The starting design is a helical minibinder of 77 residues, directed at a VCBS repeat-containing protein from Ktedonobacteria, possibly a single domain of it. All structures and binding effects described here come from computation, not measurement.

Target: MPRTFQIDARVGHNEQGSTASHFIAQNLHGRILVIEMPGGDVTKARVYTGPQLYGKDDDLIPVTLQFQDVNHDGRPDMIVEFKDTRLIYANDGTGFRPASAADDGLQVLPVQ

Starting design: SEKEERRKIREADELFDEIKREAKEGGVSEDLVDLHRALRRFWRKMERRGKATKKSAEAMIRLLGMLRDLVREEAAQ

The two are predicted to dock like this:
């Protein structure tokens, strides 16, 4: 059974002082889910729903996060990893949105 | 309204308890157990520090409700 993944990261979403944003990611009954709490503030929480996984035992796949600037706009983007898949959520300065691979082709820069 | 604030904080606490009971009864709420424990620990810390407010209680209630609904929808498939 996958454990809840948690990480703190500064992503420029109105974090105050030394308190980074807190992120929680989980495979919740086959649904990939990420919760962002800017500066640890639940009143600003955002929920990002990823894909529903339908395969046998896909509800057991762990989810991890990393943050890096993959489109060279100076803001760390959110990379959601599971089952050798990387989903990229672009940082627009106030939140994250799914990056469109079709809009950018399939050449969004990889993590190095 | 201090009275409304205390009422809303109590409502959040009751929702945490309700989700815990659903998990004990089995089924879909078991997937929430680890996440629920992490969120409840965070919420109790806010309460002890006097930082729980009507606004933060409302936000927590919305978050917990959304997560519970997601789990219930998946189980109904």
């Amino acid at each position: 059974m996958p454990r809840t993944f948690q990480i703190d990261a500064r992503v420029g979403h109105n974090e105050q002082g030394s308190t980074a944003s807190h992120f929680i990611a989980q495979n919740l009954h086959g649904r990939i889910l990420v919760i962002e709490m800017p500066g640890g503030d639940v009143t600003k929480a955002r929920v990002y729903t990823g894909p529903q996984l339908y395969g046998k035992d896909d509800d057991l796949i762990p989810v991890t996060l990393q943050f890096q600037d993959v489109n060279h706009d100076g803001r760390p983007d959110m990379i959601v990893e599971f089952k050798d898949t990387r989903l990229i959520y672009a940082n627009d300065g106030t939140g994250f949105r799914p990056a469109s691979a079709a809009d950018d082709g399939l050449q969004v820069l990889p993590v190095q | 309204s201090e009275k409304e604030e205390r009422r809303k904080i109590r409502e959040a606490d009751e929702l945490f308890d309700e989700i815990k009971r659903e998990a004990k009864e089995g089924g879909v709420s078991e997937d929430l157990v680890d996440l629920h424990r992490a969120l409840r620990r965070f919420w109790r810390k806010m309460e002890r520090r006097g930082k729980a407010t009507k606004k933060s209680a409302e936000a927590m209630i919305r978050l917990l409700g959304m997560l519970r609904d997601l789990v219930r929808e998946e189980a109904a498939q």

The binder rests its second and third helices on the target's strands and neighboring loops. From helix 2, Leu32, Leu35 and Phe42 lie against target Leu28, Ile24 and Gly40 respectively, while Asp34 hydrogen-bonds to target Thr4. From helix 3, Ala59 and Met60 meet target Val42, Met66 and Leu67 cover target Val47 and Leu33, and Glu74 forms a salt bridge with target Arg31.

## Candidate 1

Leu63Glu with Glu74Asn is expected to reduce affinity sharply, and the model cannot place the binder reliably. In helix 3, Leu63 grazes target Ile35, Val42 and Val47, a greasy setting that probably suits a carboxylate poorly. Asn74 also lacks the charge for the salt bridge to target Arg31.

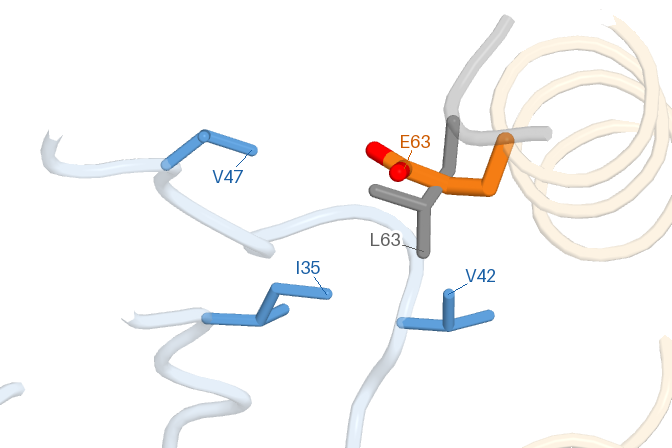
Leu63Glu beside target Ile35, Val42 and Val47, with the old side chain gray, the new one orange and target residues blue. In every panel, a dashed line is a polar contact in that particular model; the text follows the consensus of the predictions, so the two can differ.

## Candidate 2

With Leu35Tyr and Ala38Gly in helix 2, the design is far less likely to bind, by the model. No dependable pose emerges. Tyrosine may crowd the spot where leucine meets target Ile24, and glycine, replacing an alanine near target Gln6, tends to loosen helices.

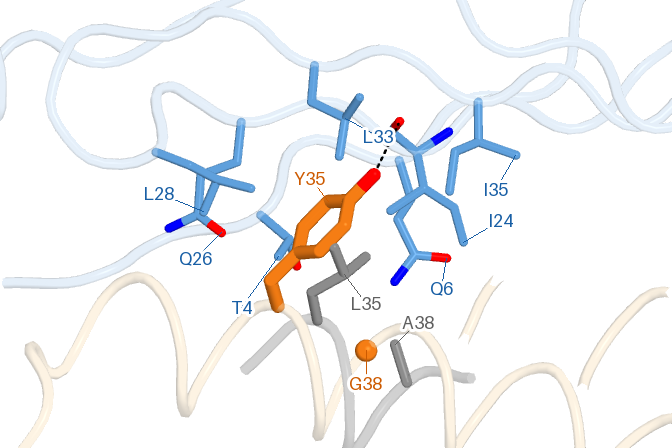
Leu35Tyr and Ala38Gly, with target residues including Gln6 and Ile24.

## Candidate 3

Met46Gln with Leu70Met is superior by the score and becomes the running best. Gln46 brushes target Gly40, where methionine had no stable contact, and position 70 shifts its light touch from target Leu33 and Thr49 to Leu28. The benefit may come from resettling elsewhere: Ser29 hydrogen-bonds to target His29, Asp31 pairs with target Arg3, and Ala38 packs against target Ile24.

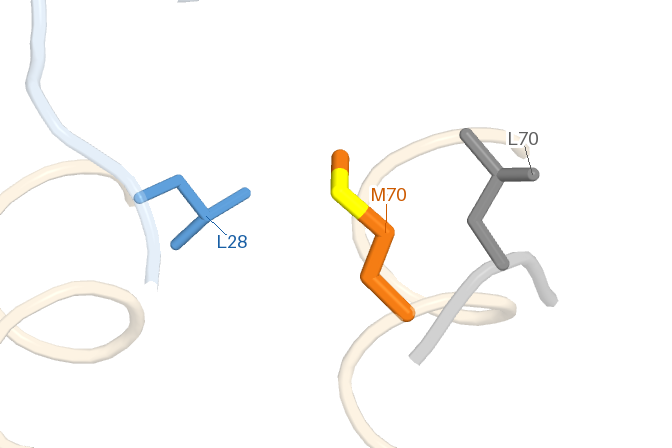
Leu70Met near target Leu28, with the old binder laid onto the new pose.

## Candidate 4

Leu35Phe plus Leu63Met is expected to be a much weaker binder, and its placement is uncertain. Both leucines sit lightly against hydrophobic target residues, including Ile35. The replacements are hydrophobic too, so shape may matter more here than greasiness alone.

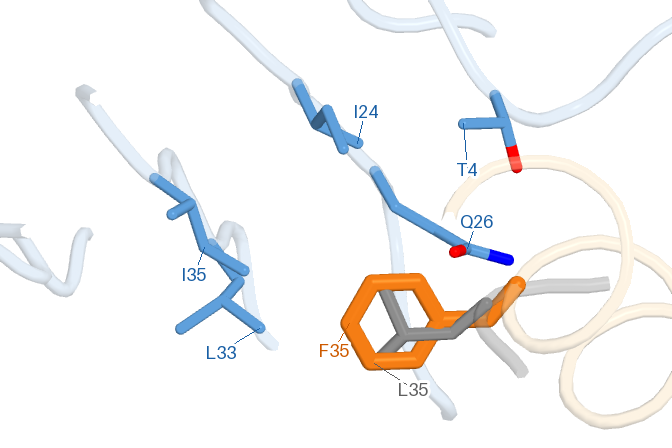
Leu35Phe among target Thr4, Ile24, Gln26, Leu33 and Ile35.

## Candidate 5

Leu39Met and Leu63Ile together are inferior by the score. In helix 2, Met39 presses on target Ile35 and Met37, where leucine only skimmed Ile24 and Ile35. Ile63, however, slips away from target Ile35 and Val47. The loss of Asp31's salt bridge to target Arg3 and Glu74's hydrogen bond to target His29 may outweigh the added packing.

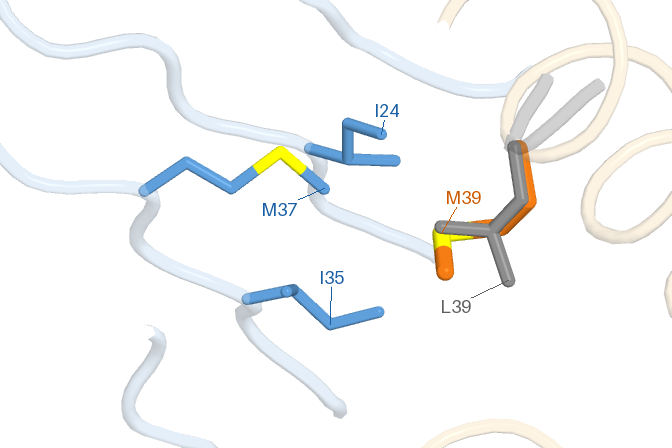
Leu39Met with target Ile24, Ile35 and Met37.

## Candidate 6

The model rates Lys55Ser with Ala59Phe as far less likely to bind and finds no convincing pose. Lys55 only grazes target Thr43, but Ala59 brings helix 3 close against the target's Val42–Thr43 loop, plausibly leaving no room for a ring.

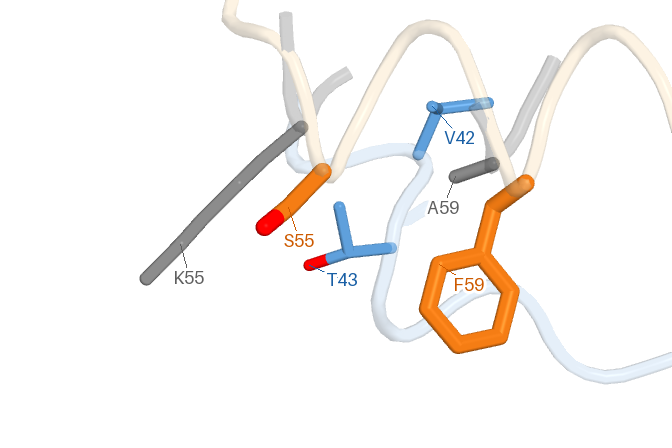
Ala59Phe and Lys55Ser beside target Val42 and Thr43.

## Candidate 7

Lys3Ala with Arg41Gln is expected to enhance affinity, and both changes enter the running best. Position 3, in helix 1, stays clear of the target, while position 41, in helix 2, lightly touches target Gln6 before and after. Two positive charges disappear, but the contacts do not explain the gain.

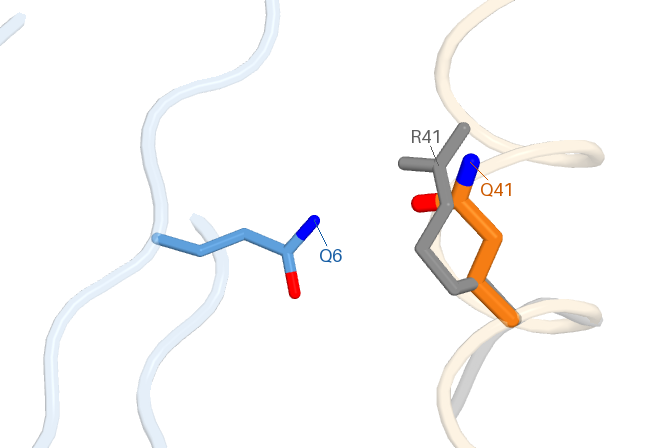
Arg41Gln next to target Gln6.

## Candidate 8

Gly26Ala and Met60Ser give a design that is far inferior by the score. Position 26, in helix 1, has no lasting target contact either way. Small, polar Ser60 gives up most of methionine's hold on target Val42, a plausible cause. Leu39 also loses its packing against target Ile24, and Ser29 its bond to target His29.

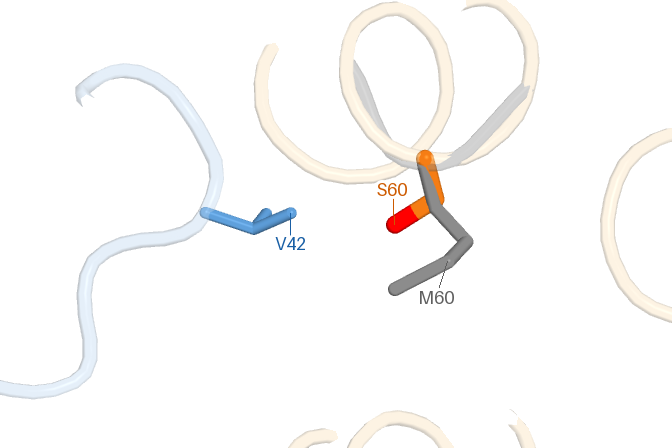
Met60Ser beside target Val42.

## Candidate 9

Asp34Tyr with Leu39Phe is expected to reduce affinity greatly. Tyr34 leans on target Arg3 in place of aspartate's hydrogen bond to that residue's backbone. Phe39 extends from target Ile24 to Ile35 and Met37, but Leu32 loses its packing on target Leu28 and Glu74 its bond to target His29. The extra bulk apparently does not repay these losses.

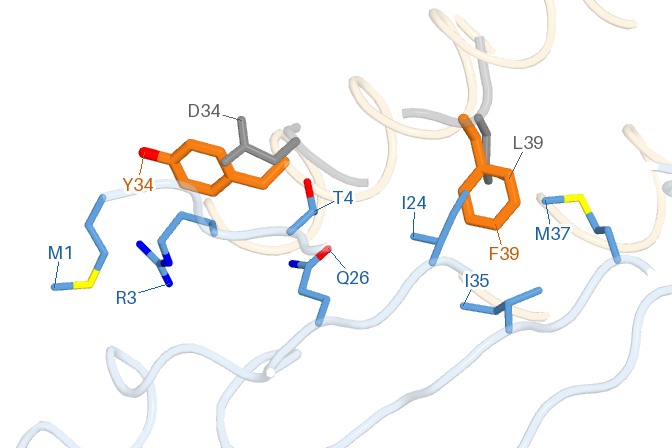
Asp34Tyr and Leu39Phe, with target residues including Arg3, Ile24, Ile35 and Met37.

## Candidate 10

Combining Asp31Trp and Asp34Met makes for a much weaker predicted binder. Early in helix 2, Trp31 spreads over target Pro2, Arg3, Gln26, Asn27, Asp59 and Leu60 and bonds to the Asp59 backbone, but forfeits the Arg3 salt bridge. Met34 trades its hydrogen bond to the target Arg3 backbone for packing. Removing both carboxylates beside this arginine may cost more than the wider contact returns.

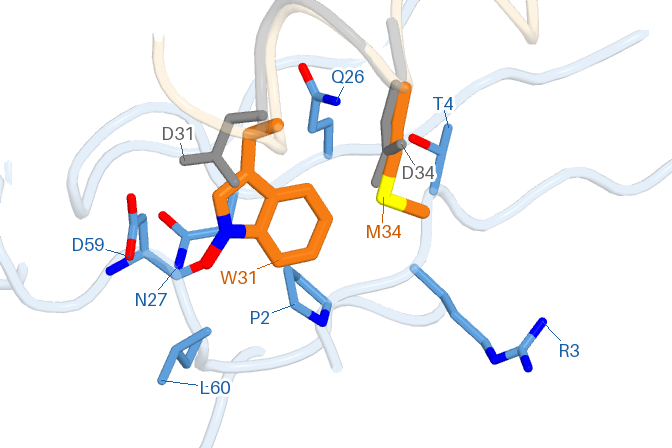
Asp31Trp and Asp34Met, with target residues including Pro2, Arg3, Gln26 and Asp59.

## Candidate 11

By the model, Leu35Tyr with Leu39Phe is much less likely to bind. Tyr35 turns leucine's light contacts into packing against target Ile24, Gln26, Leu28 and Leu33, and Phe39 adds target Ile35. Ser29 loses its bond to target His29. The contacts scarcely explain so large a drop, though two rings may strain the fit.

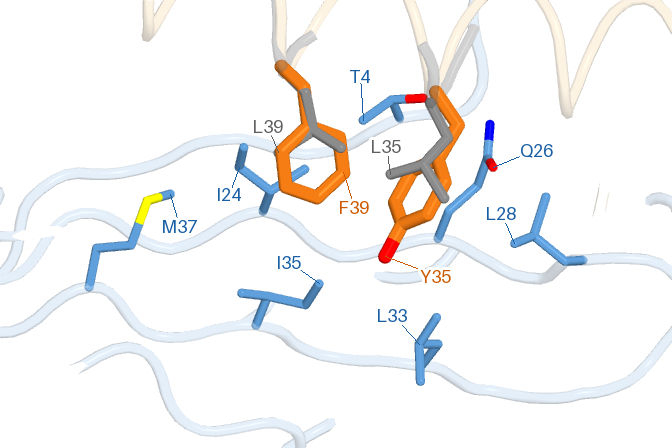
Leu35Tyr and Leu39Phe, with target residues including Ile24, Gln26, Leu33 and Ile35.

## Candidate 12

Ser29Ala plus Leu39Ile is expected to reduce affinity. Alanine, in the loop before helix 2, has no hydroxyl to bond with target His29. Ile39 only skims target Ile24, perhaps because it branches closer to the backbone than leucine. Asp31's salt bridge to target Arg3 also goes.

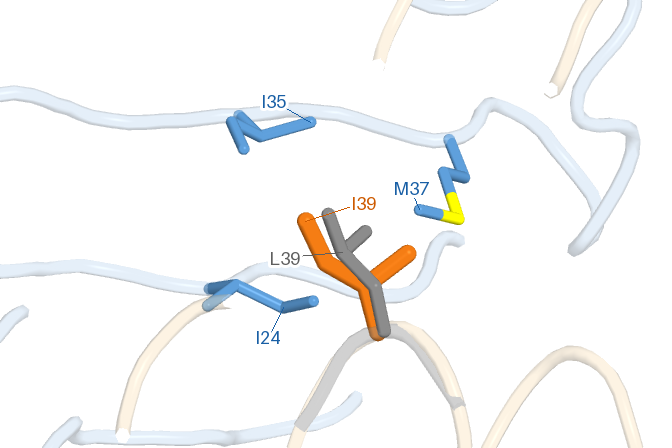
Leu39Ile near target Ile24, Ile35 and Met37.

## Candidate 13

Asp34Glu with Gln46Phe is inferior by the score. The longer Glu34 keeps the bond to the target Arg3 backbone and also reaches Pro2 and Thr4, while Phe46 firms up the contact with target Gly40. Apart from Ser29 losing its bond to target His29, the contacts offer little explanation.

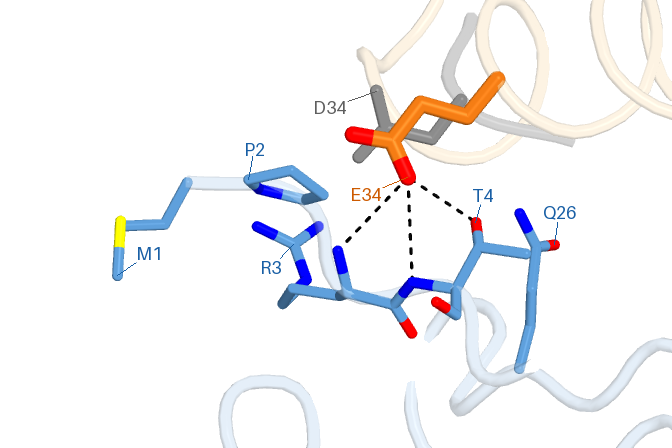
Asp34Glu with target Met1, Pro2, Arg3, Thr4 and Gln26.

## Candidate 14

Asp31Lys with Lys51Pro is expected to be a stronger binder and takes over as the running best. Lys31 surrenders the salt bridge to target Arg3, keeps the backbone hydrogen bond to target Gln26, and bonds to the backbones of target Asn27 and Asp59, as a long hydrogen-bond donor can. Pro51 drops a faint contact with target Thr19 and may stiffen its loop. Ser29 releases target His29, while Glu30 and Leu63 now pack against target Met1 and Ile35 respectively. Either change could drive the gain.

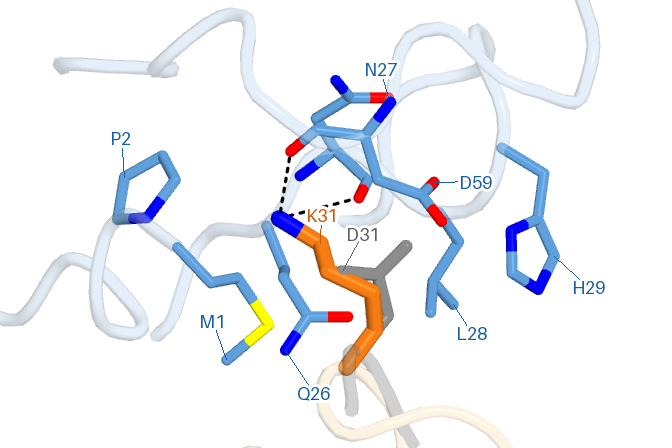
Asp31Lys, with target residues including Gln26, Asn27 and Asp59.

## Candidate 15

Leu39Glu and Ser56Asn are expected to cut affinity steeply, leaving no trustworthy pose. Glutamate puts a charge where leucine meets hydrophobic target Ile24, which is probably costly. In helix 3, asparagine may also crowd target Val42 and Thr43, which serine just grazes.

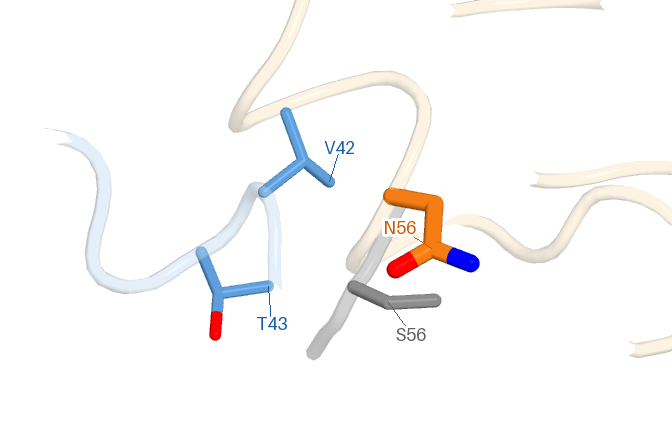
Ser56Asn beside target Val42 and Thr43.

## Candidate 16

Glu30Gln with Lys55Tyr is far inferior by the score. Gln30 lets go of target Met1. Tyr55 exchanges a light touch on target Thr43 for packing against Met37 and a bond to the Ala45 backbone. Meanwhile, Asp34 loses its bonds to target Thr4 and Ala38 its packing on target Ile24, suggesting that helix 2 is unseated.

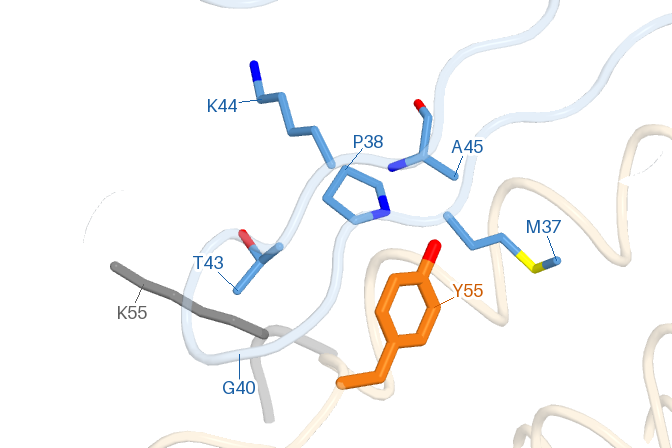
Lys55Tyr near target Met37, Thr43 and Ala45, with the old binder laid onto the new pose.

## The final design

Candidate 14 is the best overall, carrying Lys3Ala, Asp31Lys, Arg41Gln, Met46Gln, Lys51Pro and Leu70Met. Its interface is confidently modelled, and it is expected to bind much more strongly than the starting design.

Final design: SEAEERRKIREADELFDEIKREAKEGGVSEKLVDLHRALRQFWRKQERRGPATKKSAEAMIRLLGMLRDMVREEAAQ

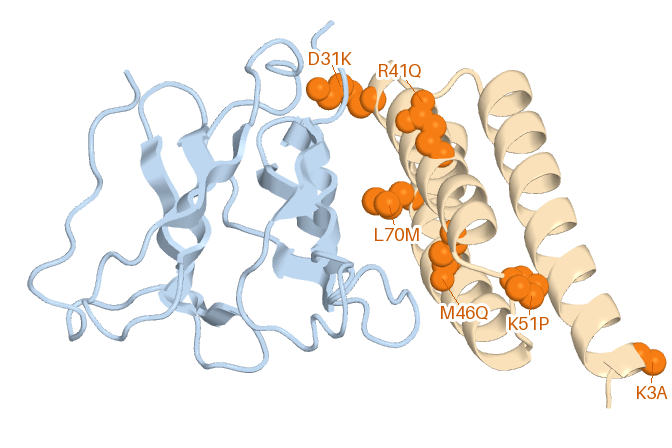
The final complex, with the target pale blue, the binder pale orange and side chains that differ from the start as orange spheres.

## What the target wants

The predictions favor a hydrophobic center of moderate bulk: binder Leu32 on target Leu28, Ala38 and Leu39 on target Ile24, Leu63 on target Ile35, and Met66 on target Val47, with leucine retained at 35. Binder Phe42 supplies a ring against target His22, Met37, Gly40 and Val42. Near target Val42, the favored designs keep a small Ala59 and a hydrophobic Met60.

Around this center, the predictions favor well-placed polar groups: Lys31 donating to the backbones of target Asn27 and Asp59, Asp34 bonding to target Thr4, Gln41 to target Gln6, Glu74 to target His29, and Lys45 pairing with target Asp8. Binder Arg37 remains near the like-charged target Arg3, a possible weakness left untested.

They disfavor designs with rings at binder positions 35, 39 or 59, carboxylates at 39 or 63, or a replacement for Asp34, even when contact area grows. Because every change comes paired with another, these preferences are inferences about individual positions.